Fitting a nanobody to an aromatic patch with charged edges

A binder that covers exposed aromatic rings can gain from shielding them from water, but it must also accommodate the polar and charged groups around them. That was the problem posed by this site on a DUF551 domain-containing protein from Pasteurellaceae.

Target sequence: MESPELVEHNGWIKCTDKLPTLRPTGSSTWVLLWGLEEETDNEETMFQGFMFKGGIFYSESGKCHQVTHWQPLPSPPVTK

Starting nanobody: QVQLQESGGGLVQAGGSLRLSCAASGRDLFGMIPGWFRQAPGKEREFVAAIIFLDGSTKYVDSVKGRFTISRDNSKNTVYLEMNSLKPEDTAVYYCGAVDLVLGEFDDPGDYAYWGQGTQVTVSS

Here is the predicted structure of the unmutated complex.
Amino acid sequence: MESPELVEHNGWIKCTDKLPTLRPTGSSTWVLLWGLEEETDNEETMFQGFMFKGGIFYSESGKCHQVTHWQPLPSPPVTK
Amino acid sequence: QVQLQESGGGLVQAGGSLRLSCAASGRDLFGMIPGWFRQAPGKEREFVAAIIFLDGSTKYVDSVKGRFTISRDNSKNTVYLEMNSLKPEDTAVYYCGAVDLVLGEFDDPGDYAYWGQGTQVTVSS
Repeated sequence: MESPELVEHNGWIKCTDKLPTLRPTGSSTWVLLWGLEEETDNEETMFQGFMFKGGIFYSESGKCHQVTHWQPLPSPPVTK
Repeated sequence: QVQLQESGGGLVQAGGSLRLSCAASGRDLFGMIPGWFRQAPGKEREFVAAIIFLDGSTKYVDSVKGRFTISRDNSKNTVYLEMNSLKPEDTAVYYCGAVDLVLGEFDDPGDYAYWGQGTQVTVSS
């Protein structure tokens, strides 16, 4: 069975289609982000971050330069 | 891991003022909610004030509104509590705590993962 579309096949959601849900504190949970983490980055990559109220994305390094896609973190691996 | 160290407690007369500091080390408070809680003898630890380090948004318990001000200094990785118009009822051990912004709520001590050792504030009548 195929995912409903390529984003669902690899899980990426366009920020123009849907944004992460904000918790009462104004922050989303941790999510995977796709884009340019820092202004000096030349190529899009995957990194962990969150969205804060106002539609602003942050990583551990600070405010992200440009985020185009996100997805929920994968479930923890099943171990023993 | 973040380590928290409170300072600035002491003895003060009713109506007086104190400024508490909470210096964080090991990790930047960016992306966290640092806050102040207090515990009087025989009572549970209660929420006093918290600040979202990222944007400076604050929350206070009603009993301290207008008297206490929480603030942050990003460059020093430090949170402050300015306590004015102190009352004997404010007497307690004051604890600095912190929780990740993406995990916890402002005012639930059960959410806070990191705690300082506490600083005593005593307000004499």

Numbering runs sequentially along each chain, with no antibody scheme. The target presented Phe50, Phe52 and Tyr58 on strands, with Arg23, Thr25, Trp30, Lys53 and Glu60 on nearby loops. All structures and binding outcomes here were computed, and none was measured. Each round altered the running best, initially the starting nanobody, and substitutions were kept only when they improved the prediction.

Round one put valine in place of Asp55, phenylalanine in place of Leu101 and valine in place of Leu103. Asp55 had rested on the target's Phe52 and formed a salt bridge with Lys53. Leu101 had lain against Ser27, Phe50 and Phe52, with a backbone hydrogen bond to Arg23, which Leu103 only grazed. Scoring the trio suggested far poorer binding. No reliable pose emerged, and no single substitution could be blamed.

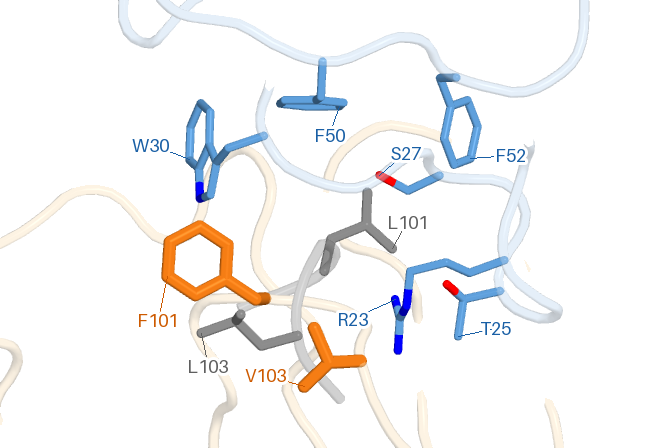
Phe101 and Val103 laid onto the earlier pose near target Arg23, Trp30, Phe50 and Phe52, with old side chains gray, new ones orange and target residues blue. These views use one predicted model apiece and draw its polar contacts as dashes; only those that persist from model to model count as bonds in the text.

Round two tried tryptophan in place of Phe30, which touched the target's Tyr58 and Gly62. With this applied, predicted binding stayed about flat. The larger ring met the same partners, apparently adding nothing useful, and Phe30 remained.

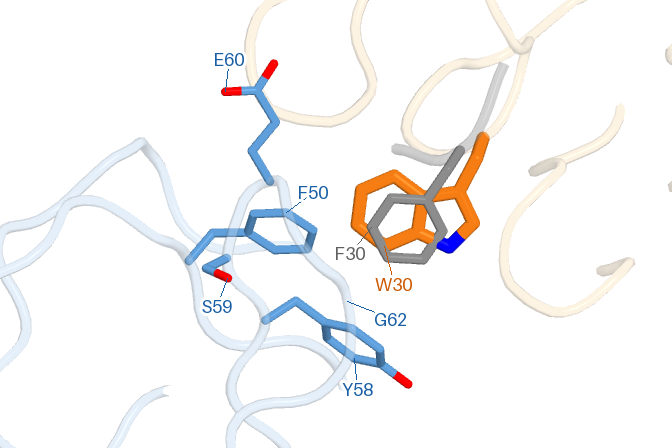
Tryptophan in place of Phe30, with target Tyr58 and Gly62.

Round three put lysine in place of Asp55, the partner of the target's Lys53. The computed binding outlook was strongly negative. The complex could not be placed with confidence, plausibly because an attraction had become a repulsion between two lysines.

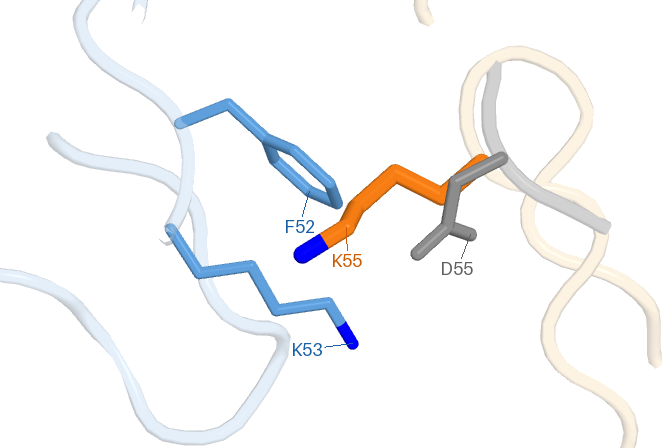
Lysine in place of Asp55, laid onto the earlier pose beside target Phe52 and Lys53.

Round four put proline in place of Val102, which sat in CDR3 against the target's Thr29, Trp30 and Phe50. The prediction, in short, was better binding. Proline kept those contacts and added a backbone hydrogen bond to Arg23, while the binder's Asp100 and Leu103 settled against Trp30. Proline restricts backbone rotation, so it may have held the loop in a shape that suited the site. Pro102 joined the running best.

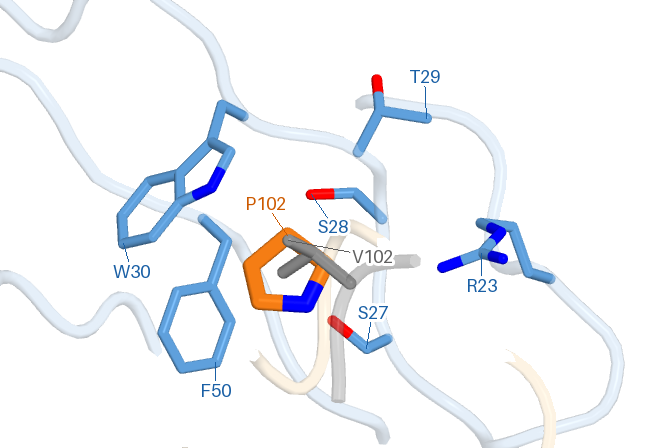
Proline in place of Val102, with target Arg23, Thr29, Trp30 and Phe50.

Round five tried valine in place of Leu101, which spanned the target's Ser27, Phe50 and Phe52. When it was introduced, modelled binding weakened. Valine retained both rings and the backbone bond to Arg23 but missed Ser27, and the binder's Phe30 lost touch with Gly62. The shorter side chain probably filled this space less well.

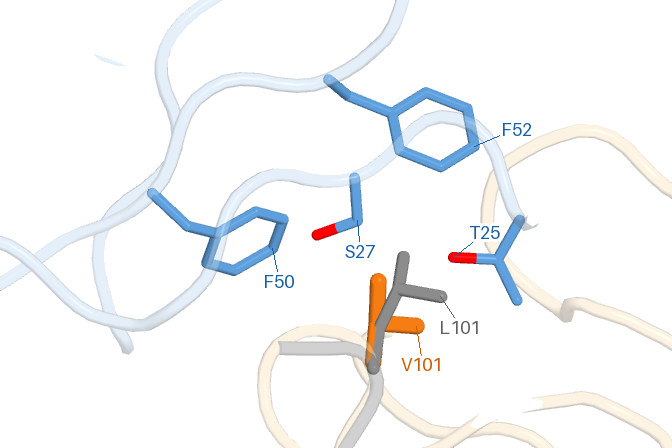
Valine in place of Leu101, with target Ser27, Phe50 and Phe52.

Round six combined arginine in place of Leu54, methionine in place of Ser57 and histidine in place of Asp100. Leu54 had covered the target's Phe50, Phe52 and Tyr58, Ser57 had by now only brushed Lys53, and Asp100 had leaned on Trp30. Scoring them suggested much poorer binding. There was no dependable pose to inspect. Burying arginine's charge among the rings could be costly, but that substitution was not tested alone.

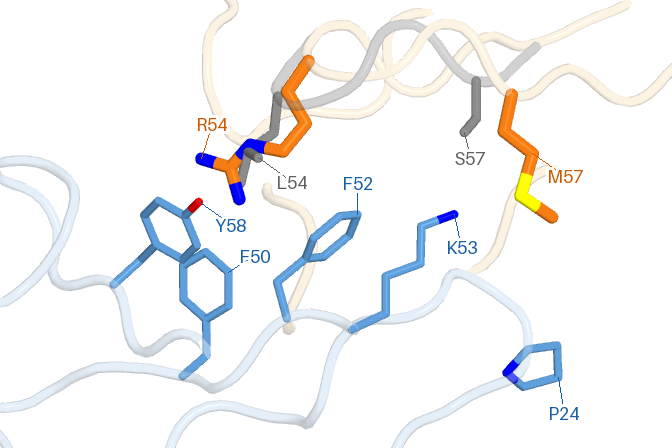
Arg54 and Met57, with target Phe50, Phe52, Lys53 and Tyr58.

Round seven put asparagine in place of Phe30, valine in place of Ile52 and asparagine in place of Asp55. On the target, Phe30 had touched Tyr58 and Gly62, Ile52 had touched Thr25 and Phe52, and Asp55 had paired with Lys53. With these applied, predicted binding fell steeply. Val52 kept its partners, but Asn30 held no lasting contact and Asn55 lay on Phe52 without the salt bridge. The binder's Leu54 also left Phe50, and Asp100 left Trp30. Losing both a ring and a charge pair probably hurt, in unknown proportions.

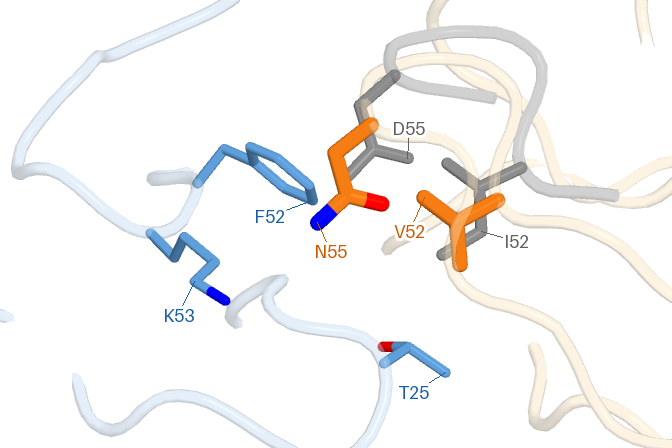
Val52 and Asn55, with target Thr25, Phe52 and Lys53.

Round eight tried valine in place of Leu54, the CDR2 residue lying across the target's Phe50, Phe52 and Tyr58. The computed outlook for binding was negative. Valine still reached Phe52 and Tyr58 but fell short of Phe50, suggesting that leucine's length helped it cover the patch.

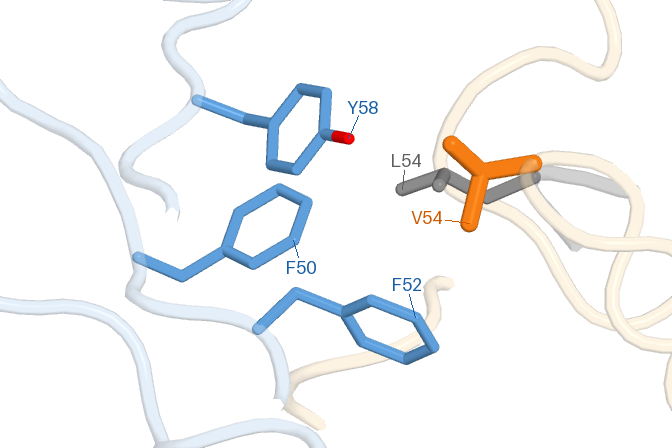
Valine in place of Leu54, with target Phe50, Phe52 and Tyr58.

Round nine put tryptophan in place of Phe30, glycine in place of Asp55 and aspartate in place of Leu101. The old residues had met the target at Tyr58 and Gly62, at Phe52 and Lys53, and at Arg23, Ser27, Phe50 and Phe52, respectively. The short version was far worse predicted binding. No trustworthy pose resulted. Since the tryptophan had been neutral alone, suspicion fell on the missing salt bridge, the new acid beside the rings, or both.

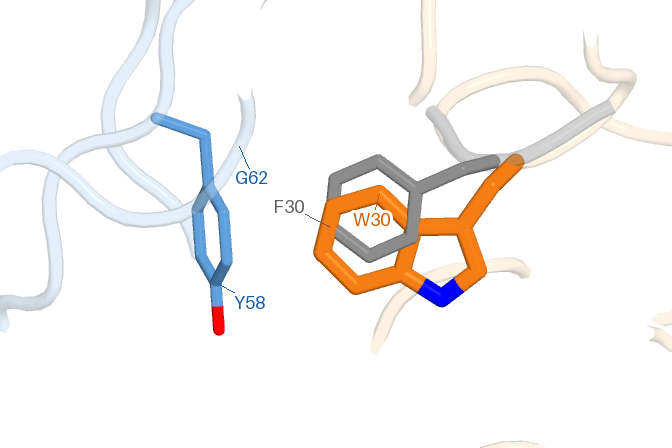
Tryptophan in place of Phe30, laid onto the earlier pose by target Tyr58 and Gly62.

Round ten tried glutamate in place of Leu103, which rested on the target's Trp30. When it was introduced, modelled binding was essentially unchanged. Glutamate stayed against Trp30 and added a hydrogen bond to it, perhaps just repaying the cost of drawing a charge partly out of water. The running best kept its leucine.

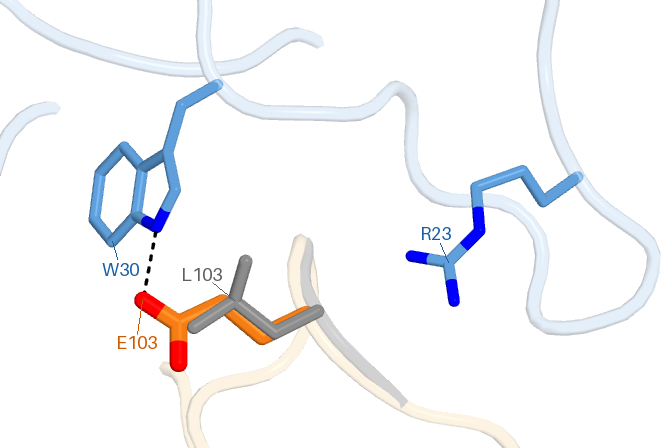
Glutamate in place of Leu103, with target Arg23 and Trp30.

Round eleven combined isoleucine in place of Gly31, glutamate in place of Leu103 and tryptophan in place of Phe106. Gly31 had scarcely reached the target's Phe50, Leu103 had lain on Trp30, and Phe106 on Thr25. Scoring the set suggested better binding. Ile31 nestled against Phe50 and Glu60, Glu103 again hydrogen-bonded to Trp30, and Trp106 stayed on Thr25. Filling the space beside glycine was a plausible benefit, though neither Ile31 nor Trp106 was tested separately. All three were carried forward.

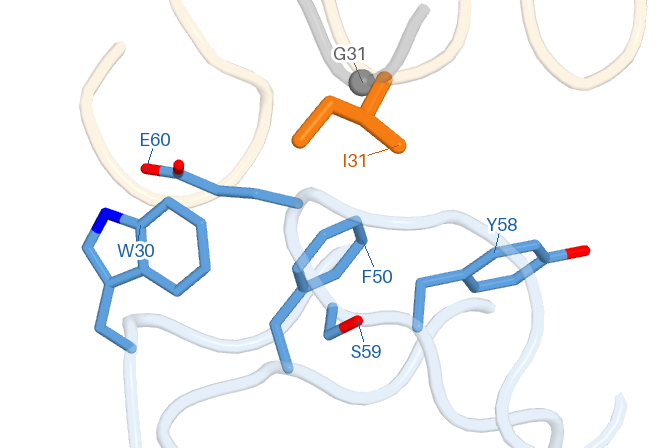
Isoleucine in place of Gly31, with target Phe50, Tyr58 and Glu60.

Round twelve put lysine in place of Asp100, which touched the target's Trp30. With this applied, predicted binding rose. Lysine lay against Glu60 and formed a salt bridge with it. The binder's Arg27 also paired with Glu60 and its Ile33 gained contact with Thr25, although Leu54 slipped off Phe50. Replacing an acid with a base probably suited this negative edge of the site, and Lys100 entered the running best.

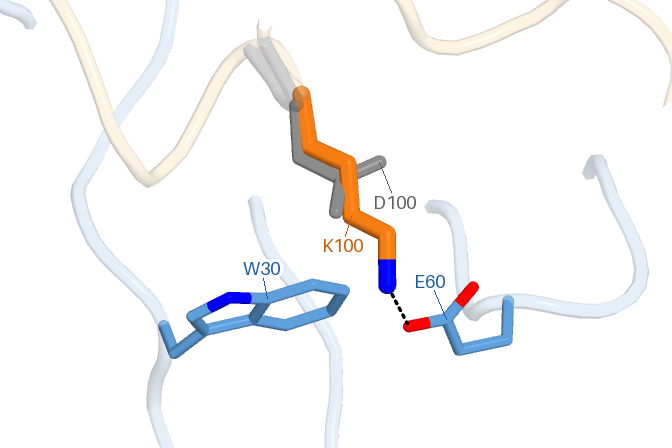
Lysine in place of Asp100, with target Trp30 and Glu60.

Round thirteen put arginine in place of Lys100 and aspartate in place of both Pro102 and Trp106. Lys100 had paired with the target's Glu60, Pro102 had met Arg23, Thr29, Trp30 and Phe50, and Trp106 had covered Thr25. The computed binding outlook was sharply negative. No credible pose was found. Arginine preserved the charge, so the acids replacing nonpolar rings were the likelier cause, though this was not isolated.

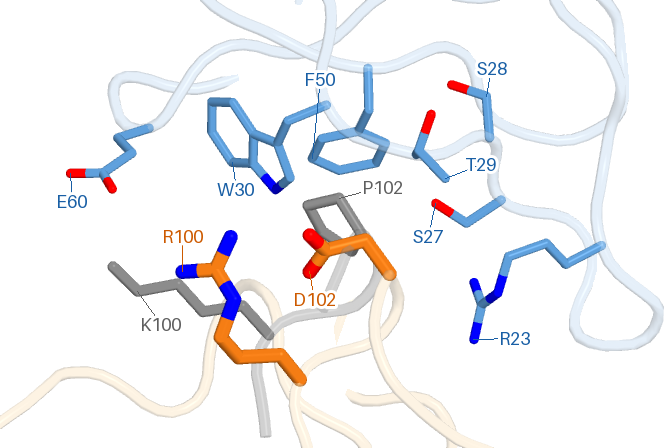
Asp102 and Arg100, with target Arg23, Trp30, Phe50 and Glu60.

Round fourteen tried arginine in place of Glu103, which lay against the target's Trp30 and hydrogen-bonded to it. In brief, much worse binding was predicted. Arg103 abandoned Trp30 and made backbone hydrogen bonds with Thr25 and Ser27. The binder's Ser57 gained a hydrogen bond to Lys53, but Lys100 no longer lay against Glu60, Leu101 left Ser27, and Pro102 lost its bond to Arg23. Leucine and glutamate had both been tolerated here, so a long, positive side chain near the target's Arg23 may have unsettled the loop.

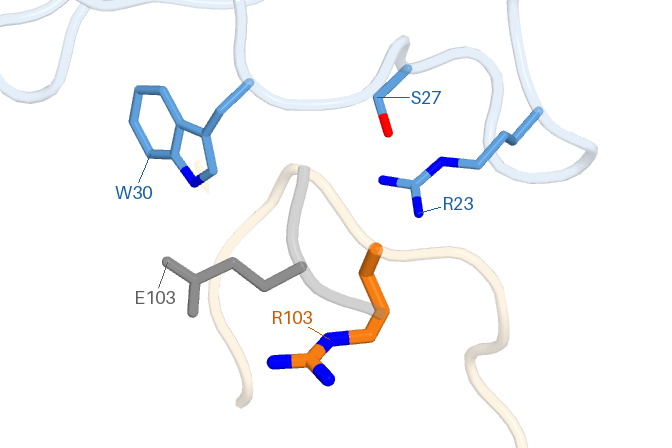
Arginine in place of Glu103, with target Arg23, Ser27 and Trp30.

Round fifteen put asparagine in place of Leu54, now resting on the target's Phe52 and Tyr58. When it was introduced, modelled binding weakened greatly. The pose became uncertain. Asparagine is close to leucine in size but polar, and the milder loss with valine suggested that nonpolar character mattered here even more than reach.

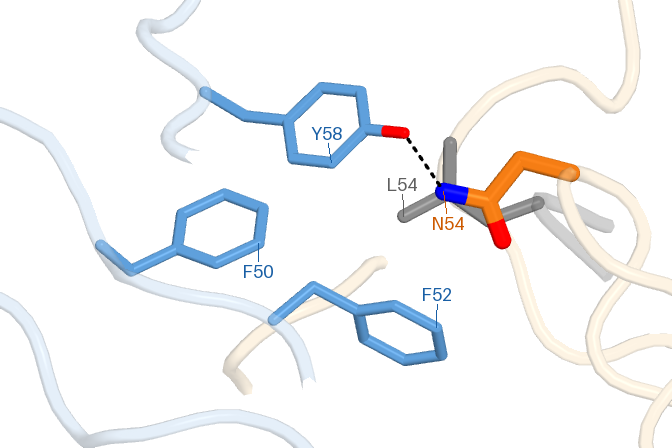
Asparagine in place of Leu54, with target Phe50, Phe52 and Tyr58.

Round sixteen combined phenylalanine in place of Leu54, isoleucine in place of Leu101 and leucine in place of Pro102. Between them, the old residues had covered the target's Ser27, Thr29, Trp30, Phe50, Phe52 and Tyr58 and made backbone bonds to Arg23. Scoring the combination suggested far poorer binding. No convincing pose remained to explain it. All the newcomers were nonpolar, so shape or loop geometry may have been at fault.

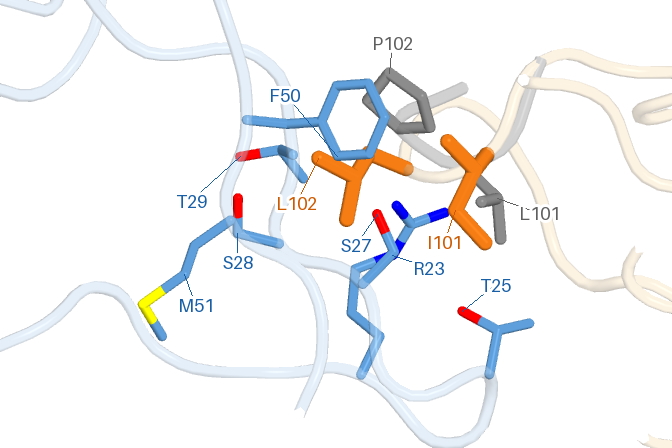
Leu102 and Ile101 laid onto the earlier pose, with target Arg23, Ser27, Thr29 and Phe50.

The best design overall came from round twelve and carried Ile31, Lys100, Pro102, Glu103 and Trp106. It had a confidently modelled interface and was predicted to bind far better than the start.

Final sequence: QVQLQESGGGLVQAGGSLRLSCAASGRDLFIMIPGWFRQAPGKEREFVAAIIFLDGSTKYVDSVKGRFTISRDNSKNTVYLEMNSLKPEDTAVYYCGAVKLPEGEWDDPGDYAYWGQGTQVTVSS

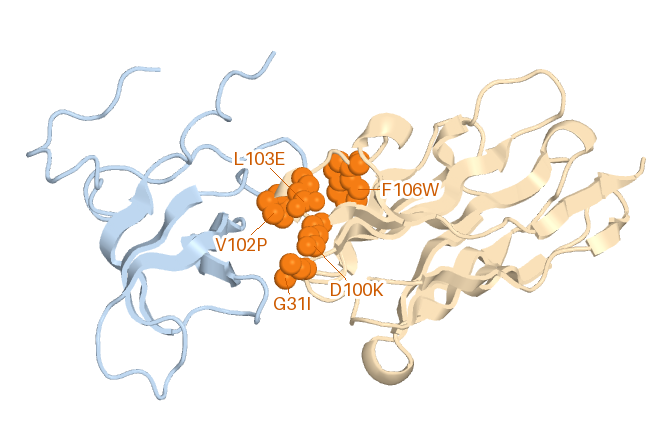
The final complex, with the target pale blue, the binder pale orange and the side chains that differ from the start as orange spheres.

The predictions favored well-fitted nonpolar side chains over the target's aromatic patch: leucine at binder positions 54 and 101, proline at 102, and an aromatic ring at 30 against Tyr58. Ile31 on Phe50 and Trp106 on Thr25 belonged to a favored combination, without individual proof. Around the edge, the models favored opposite charges, with the binder's Asp55 facing Lys53 and its Lys100, joined by Arg27, facing Glu60. The binder's Glu105 and CDR3 backbone held the target's Arg23, while position 103 accepted leucine or glutamate against Trp30. The predictions argued against shortening either leucine, placing a polar group at 54, or bringing a positive charge to 55 or 103.